Mutations in a minibinder modeled against an MbcA/ParS/Xre family antitoxin

The starting design was a 63-residue minibinder that laid two helices against a largely helical site on its target, an MbcA/ParS/Xre antitoxin family protein.

Target: MRGQAVSAETSDIRIAPALRAVFNILQAWAIPVKDWGRLLGVSQPTVHRWKADPDAAERSHSADLLERLSYILGIYKALQILLPDARAADSWIRRPNAAPLFGGATPLQRILGGHVADLYEVRRWLDGQRGTA

Starting design: MIEKLSEKTRKERIKEAMERIKAALPKFLKKEAKERGDGSGDSPAFIAKYEKDLQYILILMNF

Computed backbone of the complex, before any changes:
């Protein structure tokens, strides 16, 4: 009896659904598509390919991508907690912020630095705000 | 007394935010599938698949 597929556990992490959710989040945040590759650590041709077919990411994603998706989702969660008004939550990343982490620039400018650590720092900063607000 | 109210209010805000997130994410996933012209976005099988995918997204979100 042969025909046994790979273990069901090899599909524990599904990148395509997370990517679909993140694409919708980036769109809700009004971030231009030309900037999405910088945030995800991939080329713009790859962004456009995945917009057309998110399932393509299942075949060639990286641990770096998974980490970036996780931080973007975490930022989204923190904003929903801190800012119940949807307009405020969706515009926050584009509004100038005087906090030392941002120095008067926008949080979007911070994460367009392109390192996964930029996403982590913003998420960590937001998590800290939940305790002080 | 102020700390007691603050703690309860913060927990309540987190709970409400998680309910908003759980309500919004399936709509994102369904809307994208419908825009791709699948035509099966409301079927019970497709909805069950979306709910499984939602659980993975919630796990990733909590890192």
């Amino acid at each position: 009896m042969r025909g046994q597929a790979v273990s069901a556990e090899t599909s524990d992490i599904r990148i395509a659904p997370a990517l679909r959710a993140v694409f919708n989040i980036l769109q809700a945040w009004a971030i231009p598509v030309k900037d999405w590759g910088r945030l995800l650590g991939v080329s713009q041709p790859t962004v456009h390919r995945w917009k057309a077919d998110p399932d393509a990411a299942e075949r060639s994603h990286s641990a770096d991508l998974l980490e970036r998706l996780s931080y973007i989702l975490g930022i989204y969660k923190a904003l929903q907690i801190l800012l119940p008004d949807a307009r405020a939550a969706d515009s926050w990343i584009r509004r100038p912020n005087a906090a030392p982490l941002f120095g008067g620039a926008t949080p979007l400018q911070r994460i367009l630095g392109g390192h996964v650590a930029d996403l982590y720092e913003v998420r960590r900063w937001l998590d800290g705000q939940r305790g002080t607000a | 007394m102020i700390e007691k109210l603050s703690e309860k209010t913060r927990k309540e805000r987190i709970k409400e935010a998680m309910e908003r997130i759980k309500a919004a994410l399936p709509k994102f996933l369904k809307k994208e599938a419908k825009e791709r012209g699948d035509g099966s976005g409301d079927s019970p099988a497709f909805i069950a698949k979306y709910e499984k995918d939602l659980q993975y997204i919630l796990i990733l979100m909590n890192f």

On the binder's first helix, I14, A17, M18 and I21 covered the target's Y76, K77, Q80 and I81. On the second, I57, L60 and M61 gathered around the target's L73. Salt bridges joined binder E32 to target R20 and binder D53 to target R14. All complexes were modeled, so structures and binding outcomes alike are predictions rather than measurements. Mutations always refer to the binder.

Round 1 introduced F28K/E32D/I57V. F28 had touched the target's N24, E32 its R20, and I57 its P17, A18 and L73. No effect on affinity was predicted, and the starting sequence remained the working design. K28 still reached target N24 and V57 traded A18 for A21, while the salt bridges from binder positions 32 and 53 disappeared, suggesting that neither was essential.

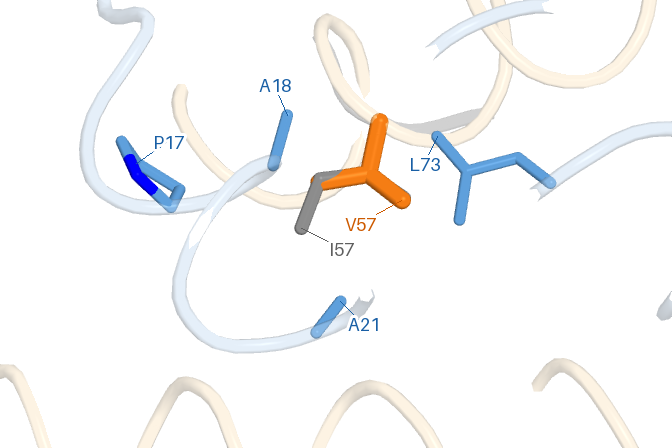
I57V beside target P17, A18, A21 and L73, with the old side chain gray, the new one orange and target residues blue. Dashes in these pictures mark polar contacts in a single prediction; a bond that most other predictions lack is treated as absent in the text.

Round 2 tested A17K/R20Q/L60S. A17 had rested on the target's Q80 and I81, R20 had hydrogen-bonded to its Q80 backbone, and L60 had met its L66, S70 and L73. Adding these mutations was expected to weaken binding, and they were dropped. The variant could not be placed reliably; crowding at position 17, a lost hydrogen bond or lost hydrophobic surface could each be responsible.

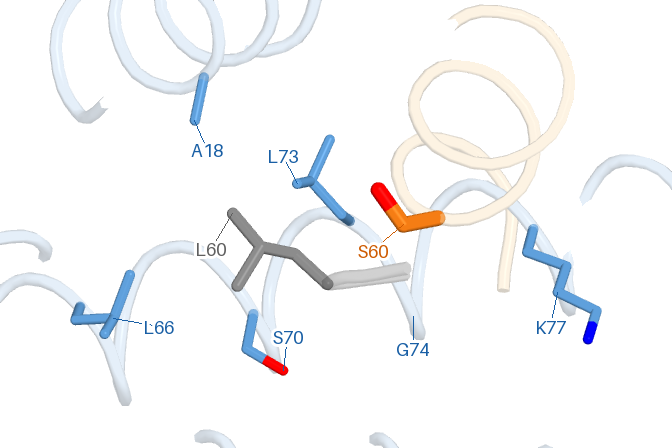
L60S, superposed on the earlier pose, near target L66, S70 and L73.

Round 3 made I2F in the N-terminal loop, where isoleucine had no stable contact with the target. The variant was a better predicted binder and became the working design. F2 settled against the target's L82, L83, W92, W125 and Q129. The aromatic ring probably anchored the loose terminus by covering this largely hydrophobic patch.

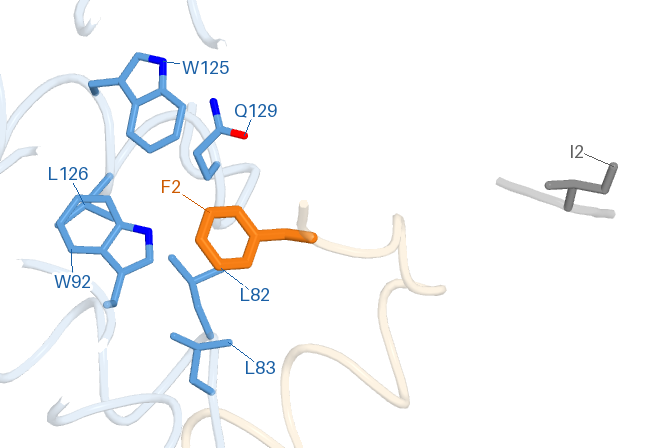
I2F, with the old binder superposed on the new pose, among target L82, L83, W92, W125 and Q129.

Round 4 combined F28W/K31R/K52A. F28 had lain against the target's N24 and I25, K31 had grazed N24, and K52 had no lasting contact. Modeled association was disfavored relative to the working design, which was retained. W28 additionally reached the target's A21 and Y76, and R31 hydrogen-bonded to its N24, so the local contacts did not explain the loss.

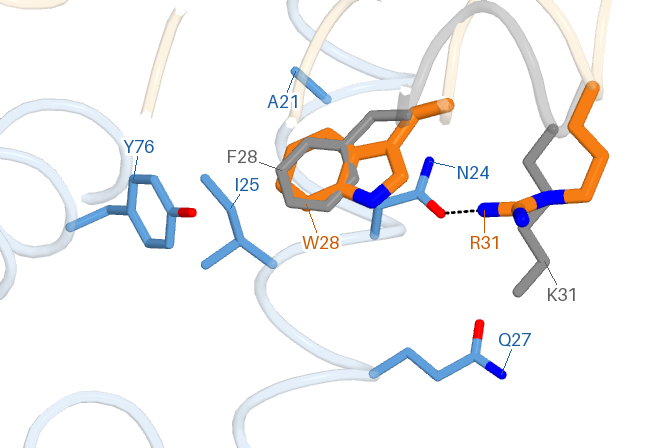
F28W and K31R near target A21, N24, I25 and Y76.

Round 5 tried A17S/L25Y/F63D. A17 had adjoined the target's Q80 and I81, L25 had brushed its A21, and F63 had touched its Q4. The variant showed a large loss in computed affinity and was discarded. Its placement was uncertain. Polar groups at formerly nonpolar contacts or the bulk of tyrosine may have contributed.

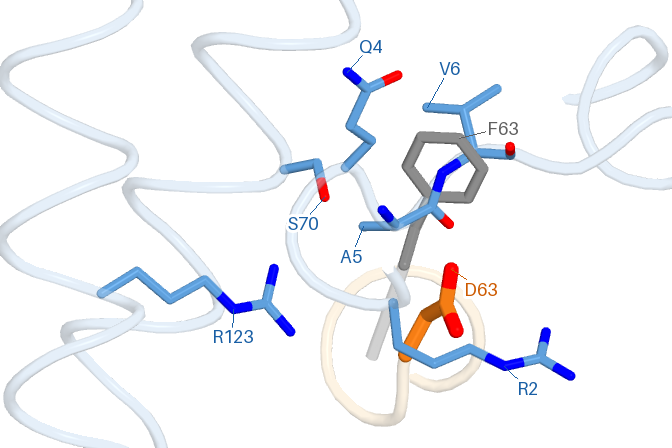
F63D near target Q4, V6 and R123.

Round 6 made R20T, replacing the arginine that hydrogen-bonded to the target's Q80 backbone. The predicted effect on affinity was strongly detrimental, and R20 was kept. No dependable binding mode emerged. Threonine is probably too short to supply that bond, and its branched side chain also suits a helix less well.

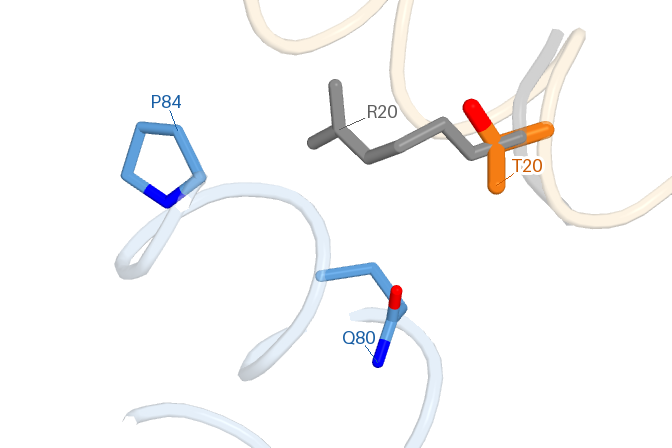
R20T near target Q80 and P84.

Round 7 paired E32D/M61F. E32 had touched the target's R20, while M61 had lain against its L73 and K77 and made a backbone hydrogen bond to R123. The pair was expected to make binding much weaker and was rejected. The complex was poorly defined. Since E32D had been tolerated among the round 1 mutations, the likelier cause was a rigid ring replacing flexible methionine.

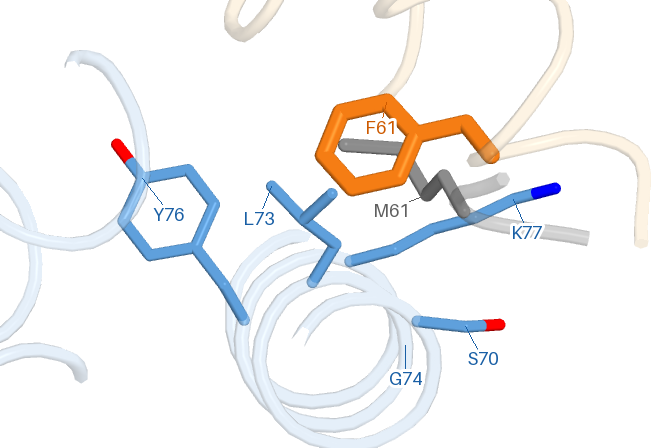
M61F near target L73, G74 and K77.

Round 8 introduced M1D/R10D. M1 had no persistent contact, and R10 only skimmed the target's R130. The variant was predicted to bind about as well as the working design and was not adopted. D10 still hardly reached R130, perhaps explaining why a complementary charge brought no benefit, and binder R13 lost touch with target P84.

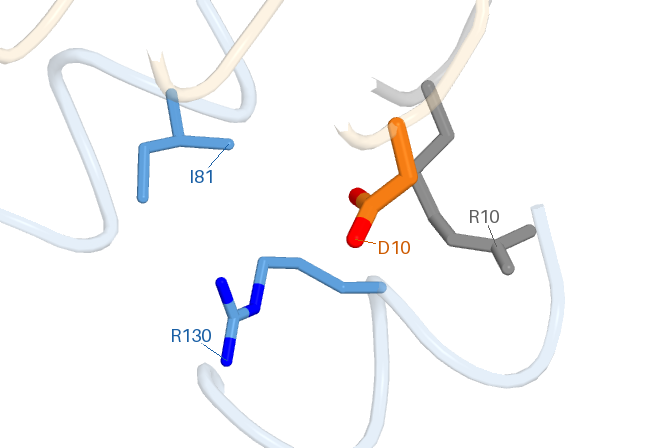
R10D near target I81 and R130.

Round 9 tested I14M/F28L. I14 had contacted the target's I81, and F28 its N24 and I25. Predicted association was less favorable, so the working design stood. The model gave no trustworthy arrangement. Both replacements were hydrophobic, hinting that shape mattered at one or both sites.

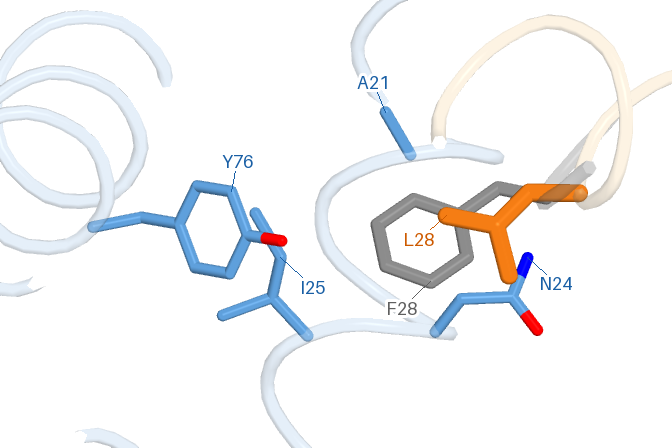
F28L near target A21, N24, I25 and Y76.

Round 10 combined R20K/I21Y/L60Y. R20 had bonded to the target's Q80 backbone, I21 had nestled against its Y76, K77 and Q80, and L60 had met its S70 and L73. Computed affinity fell sharply, and the variant was set aside. Its position was unresolved. The tyrosines may have overfilled their sites, or lysine may have failed to reproduce arginine's hydrogen bonding.

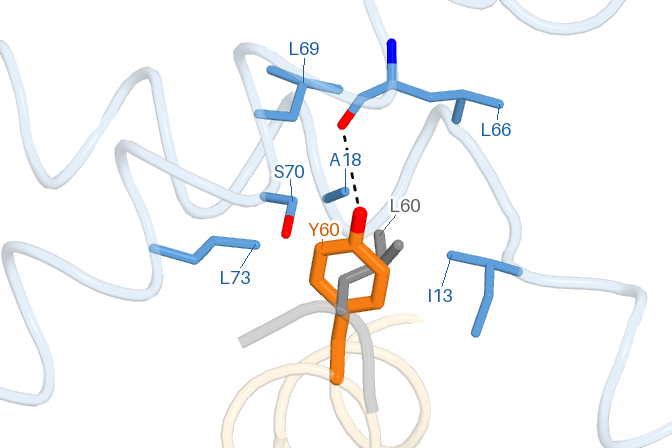
L60Y near target L66, S70 and L73.

Round 11 tried M18R/F28E. M18 had leaned on the target's K77, and F28 on its N24 and I25. The expected effect on affinity was detrimental, and neither mutation was kept. No reliable complex was obtained. Arginine may have been repelled by target K77, while glutamate offered I25 little hydrophobic surface.

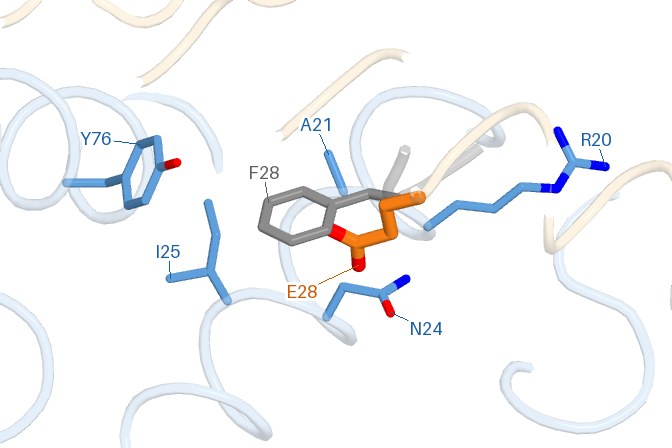
F28E, superposed on the earlier pose, near target N24, I25 and Y76.

Round 12 made F63L at the C-terminus, where phenylalanine had touched the target's Q4. This was predicted to leave binding essentially unchanged, and F63 stayed. L63 contacted the target's T10 instead, suggesting an adaptable position that did not require a ring.

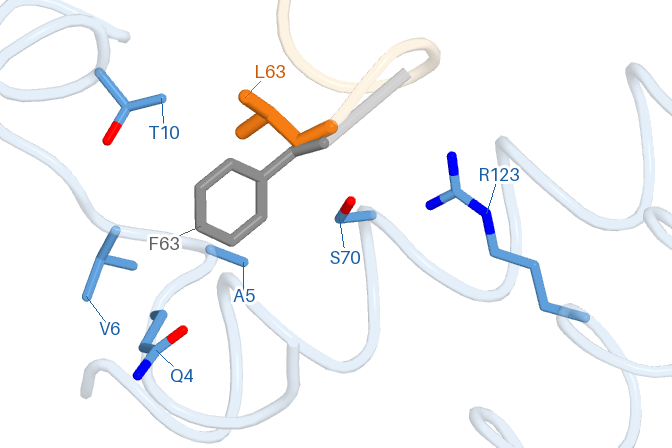
F63L near target Q4 and T10.

Round 13 introduced R13Y/A17V/D53Y. R13 had touched the target's I81 and P84, A17 its Q80 and I81, and D53 its P17 while pairing with R14. The variant was a far worse predicted binder and was abandoned. It could not be positioned with confidence. As in rounds 2 and 5, A17 had been enlarged, consistent with limited room there, although other mutations accompanied it each time.

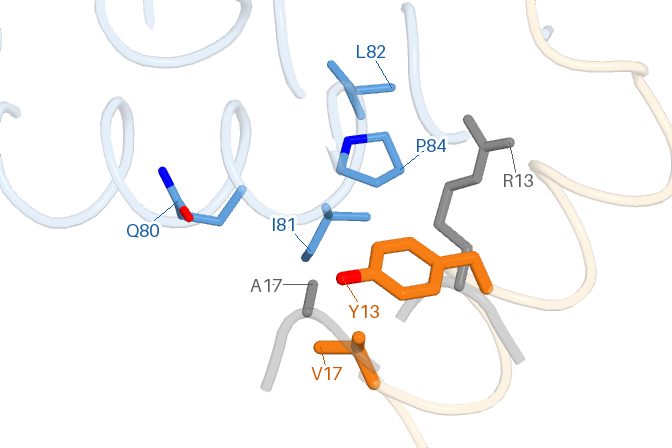
R13Y and A17V near target Q80, I81 and P84.

Round 14 tested F28W alone, replacing the ring beside the target's N24 and I25. Modeled association was on par with the working design, which was unchanged. W28 again extended to the target's A21 and Y76, and binder K4 met target A133. Tryptophan thus appeared tolerated, pointing to K31R or K52A for the loss in round 4.

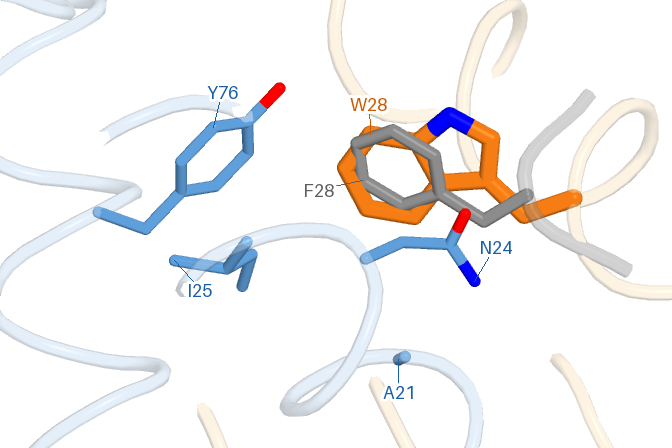
F28W near target A21, N24, I25 and Y76.

Round 15 paired L25Q/L60K. L25 had lightly touched the target's A21, and L60 had contacted its L73 and made a backbone hydrogen bond to S70. The variant lost predicted affinity and was not retained. Its binding mode was unclear. Together with the serine and tyrosine variants, this suggested that position 60 suits an aliphatic side chain, though none was tested alone.

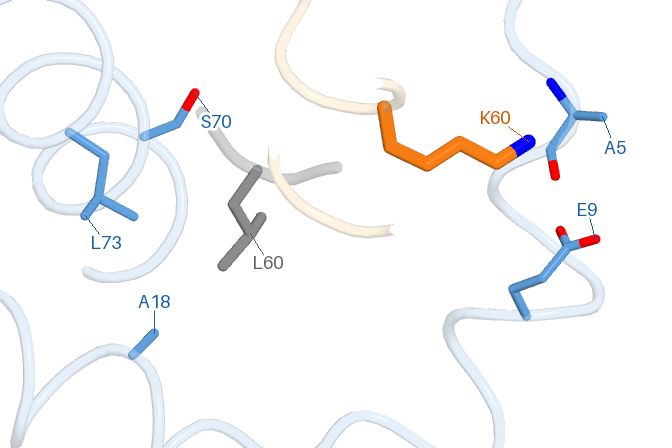
L60K, superposed on the earlier pose, near target A18, S70 and L73.

Round 16 made K52A alone, at a second-helix position with no consistent target contact. The computed effect on affinity was strongly detrimental, so K52 remained. The complex became uncertain, which the contacts did not explain. Lysine may support the binder's own structure, although the round 4 variant had kept a defined interface without it.

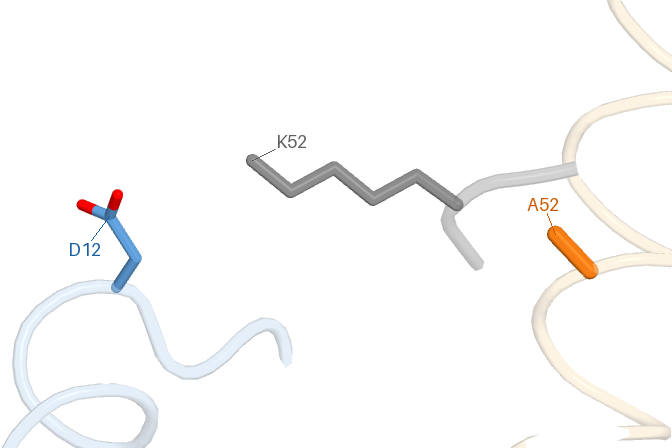
K52A, superposed on the earlier pose, near target D12.

Round 17 combined R10D/I14T/A45E. R10 had grazed the target's R130, I14 had contacted its I81, and A45 had no regular partner. Adding these mutations was predicted to tighten binding, and all three entered the working design. D10 formed a salt bridge with target R130, and T14 hydrogen-bonded to the same arginine while still touching I81; E45 made no stable contact. Because R10D had brought no gain alongside M1D, D10 and T14 may have cooperated to hold R130, though a role for A45E could not be excluded.

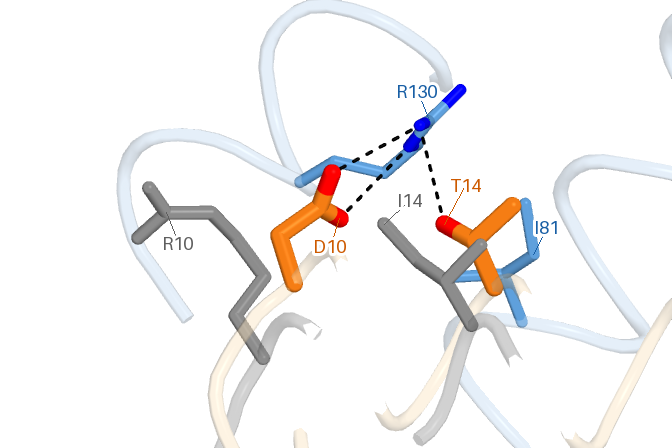
I14T and R10D near target I81 and R130.

Round 18 tested F28W/L29F. F28 had rested against the target's A21 and N24, and L29 against its P17. The variant was a far better predicted binder, and both mutations were carried forward. W28 met the target's N24, I25 and Y76, and F29 lay against its R20. Binder E32 gained a hydrogen bond to target N24 and F63 reached V6, while D53 lost its salt bridge to R14. F28W had been neutral in an earlier background, so the gain probably required F29, perhaps through an aromatic contact with the arginine or the joint fit of both rings.

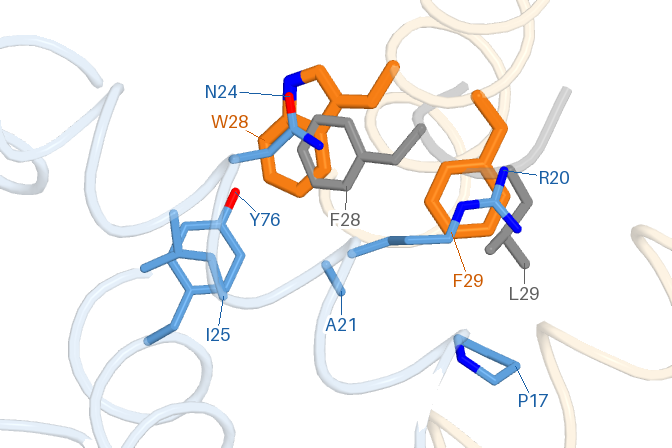
F28W and L29F near target P17, R20, N24, I25 and Y76.

The best design overall carried I2F/R10D/I14T/F28W/L29F/A45E. It was predicted to bind far better than the starting design, through a confidently modeled interface.

Final design: MFEKLSEKTDKERTKEAMERIKAALPKWFKKEAKERGDGSGDSPEFIAKYEKDLQYILILMNF

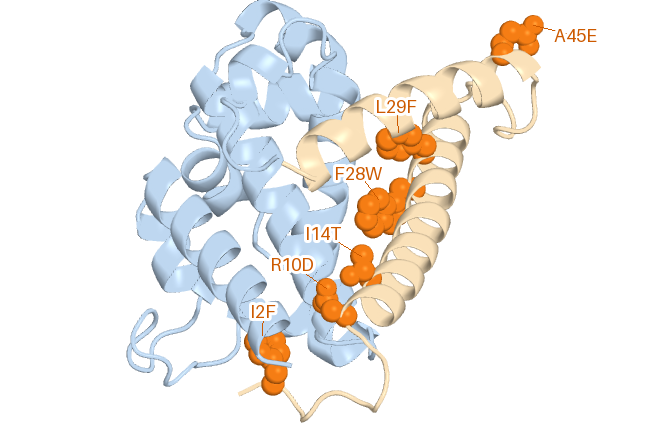
The final complex, with the target pale blue, the binder pale orange and side chains differing from the start shown as orange spheres.

The predictions favor an aromatic residue at binder position 2, against the target's L82, L83, W92 and W125, and the W28/F29 pair against its R20, N24, I25 and Y76. They favor an acid at position 10 together with a small hydroxyl side chain at 14, both facing target R130, and arginine at 20 to reach the target's Q80 backbone. The center of the interface appears to suit alanine at binder position 17 and aliphatic or methionine side chains at 18, 21, 57, 60 and 61, covering the target's L73 to I81 stretch. Binder E32 and D53 both paired with target R20 in the final model, although their earlier salt bridges had seemed dispensable, and position 63 accepted leucine or phenylalanine.

The predictions argue against shortening binder R20 or replacing K52 with alanine, despite the latter's lack of contacts. Less certainly, since these changes came only in combinations, they disfavor enlarging A17, placing rings at 21, 60 or 61, and putting polar or charged side chains at 18 or 60.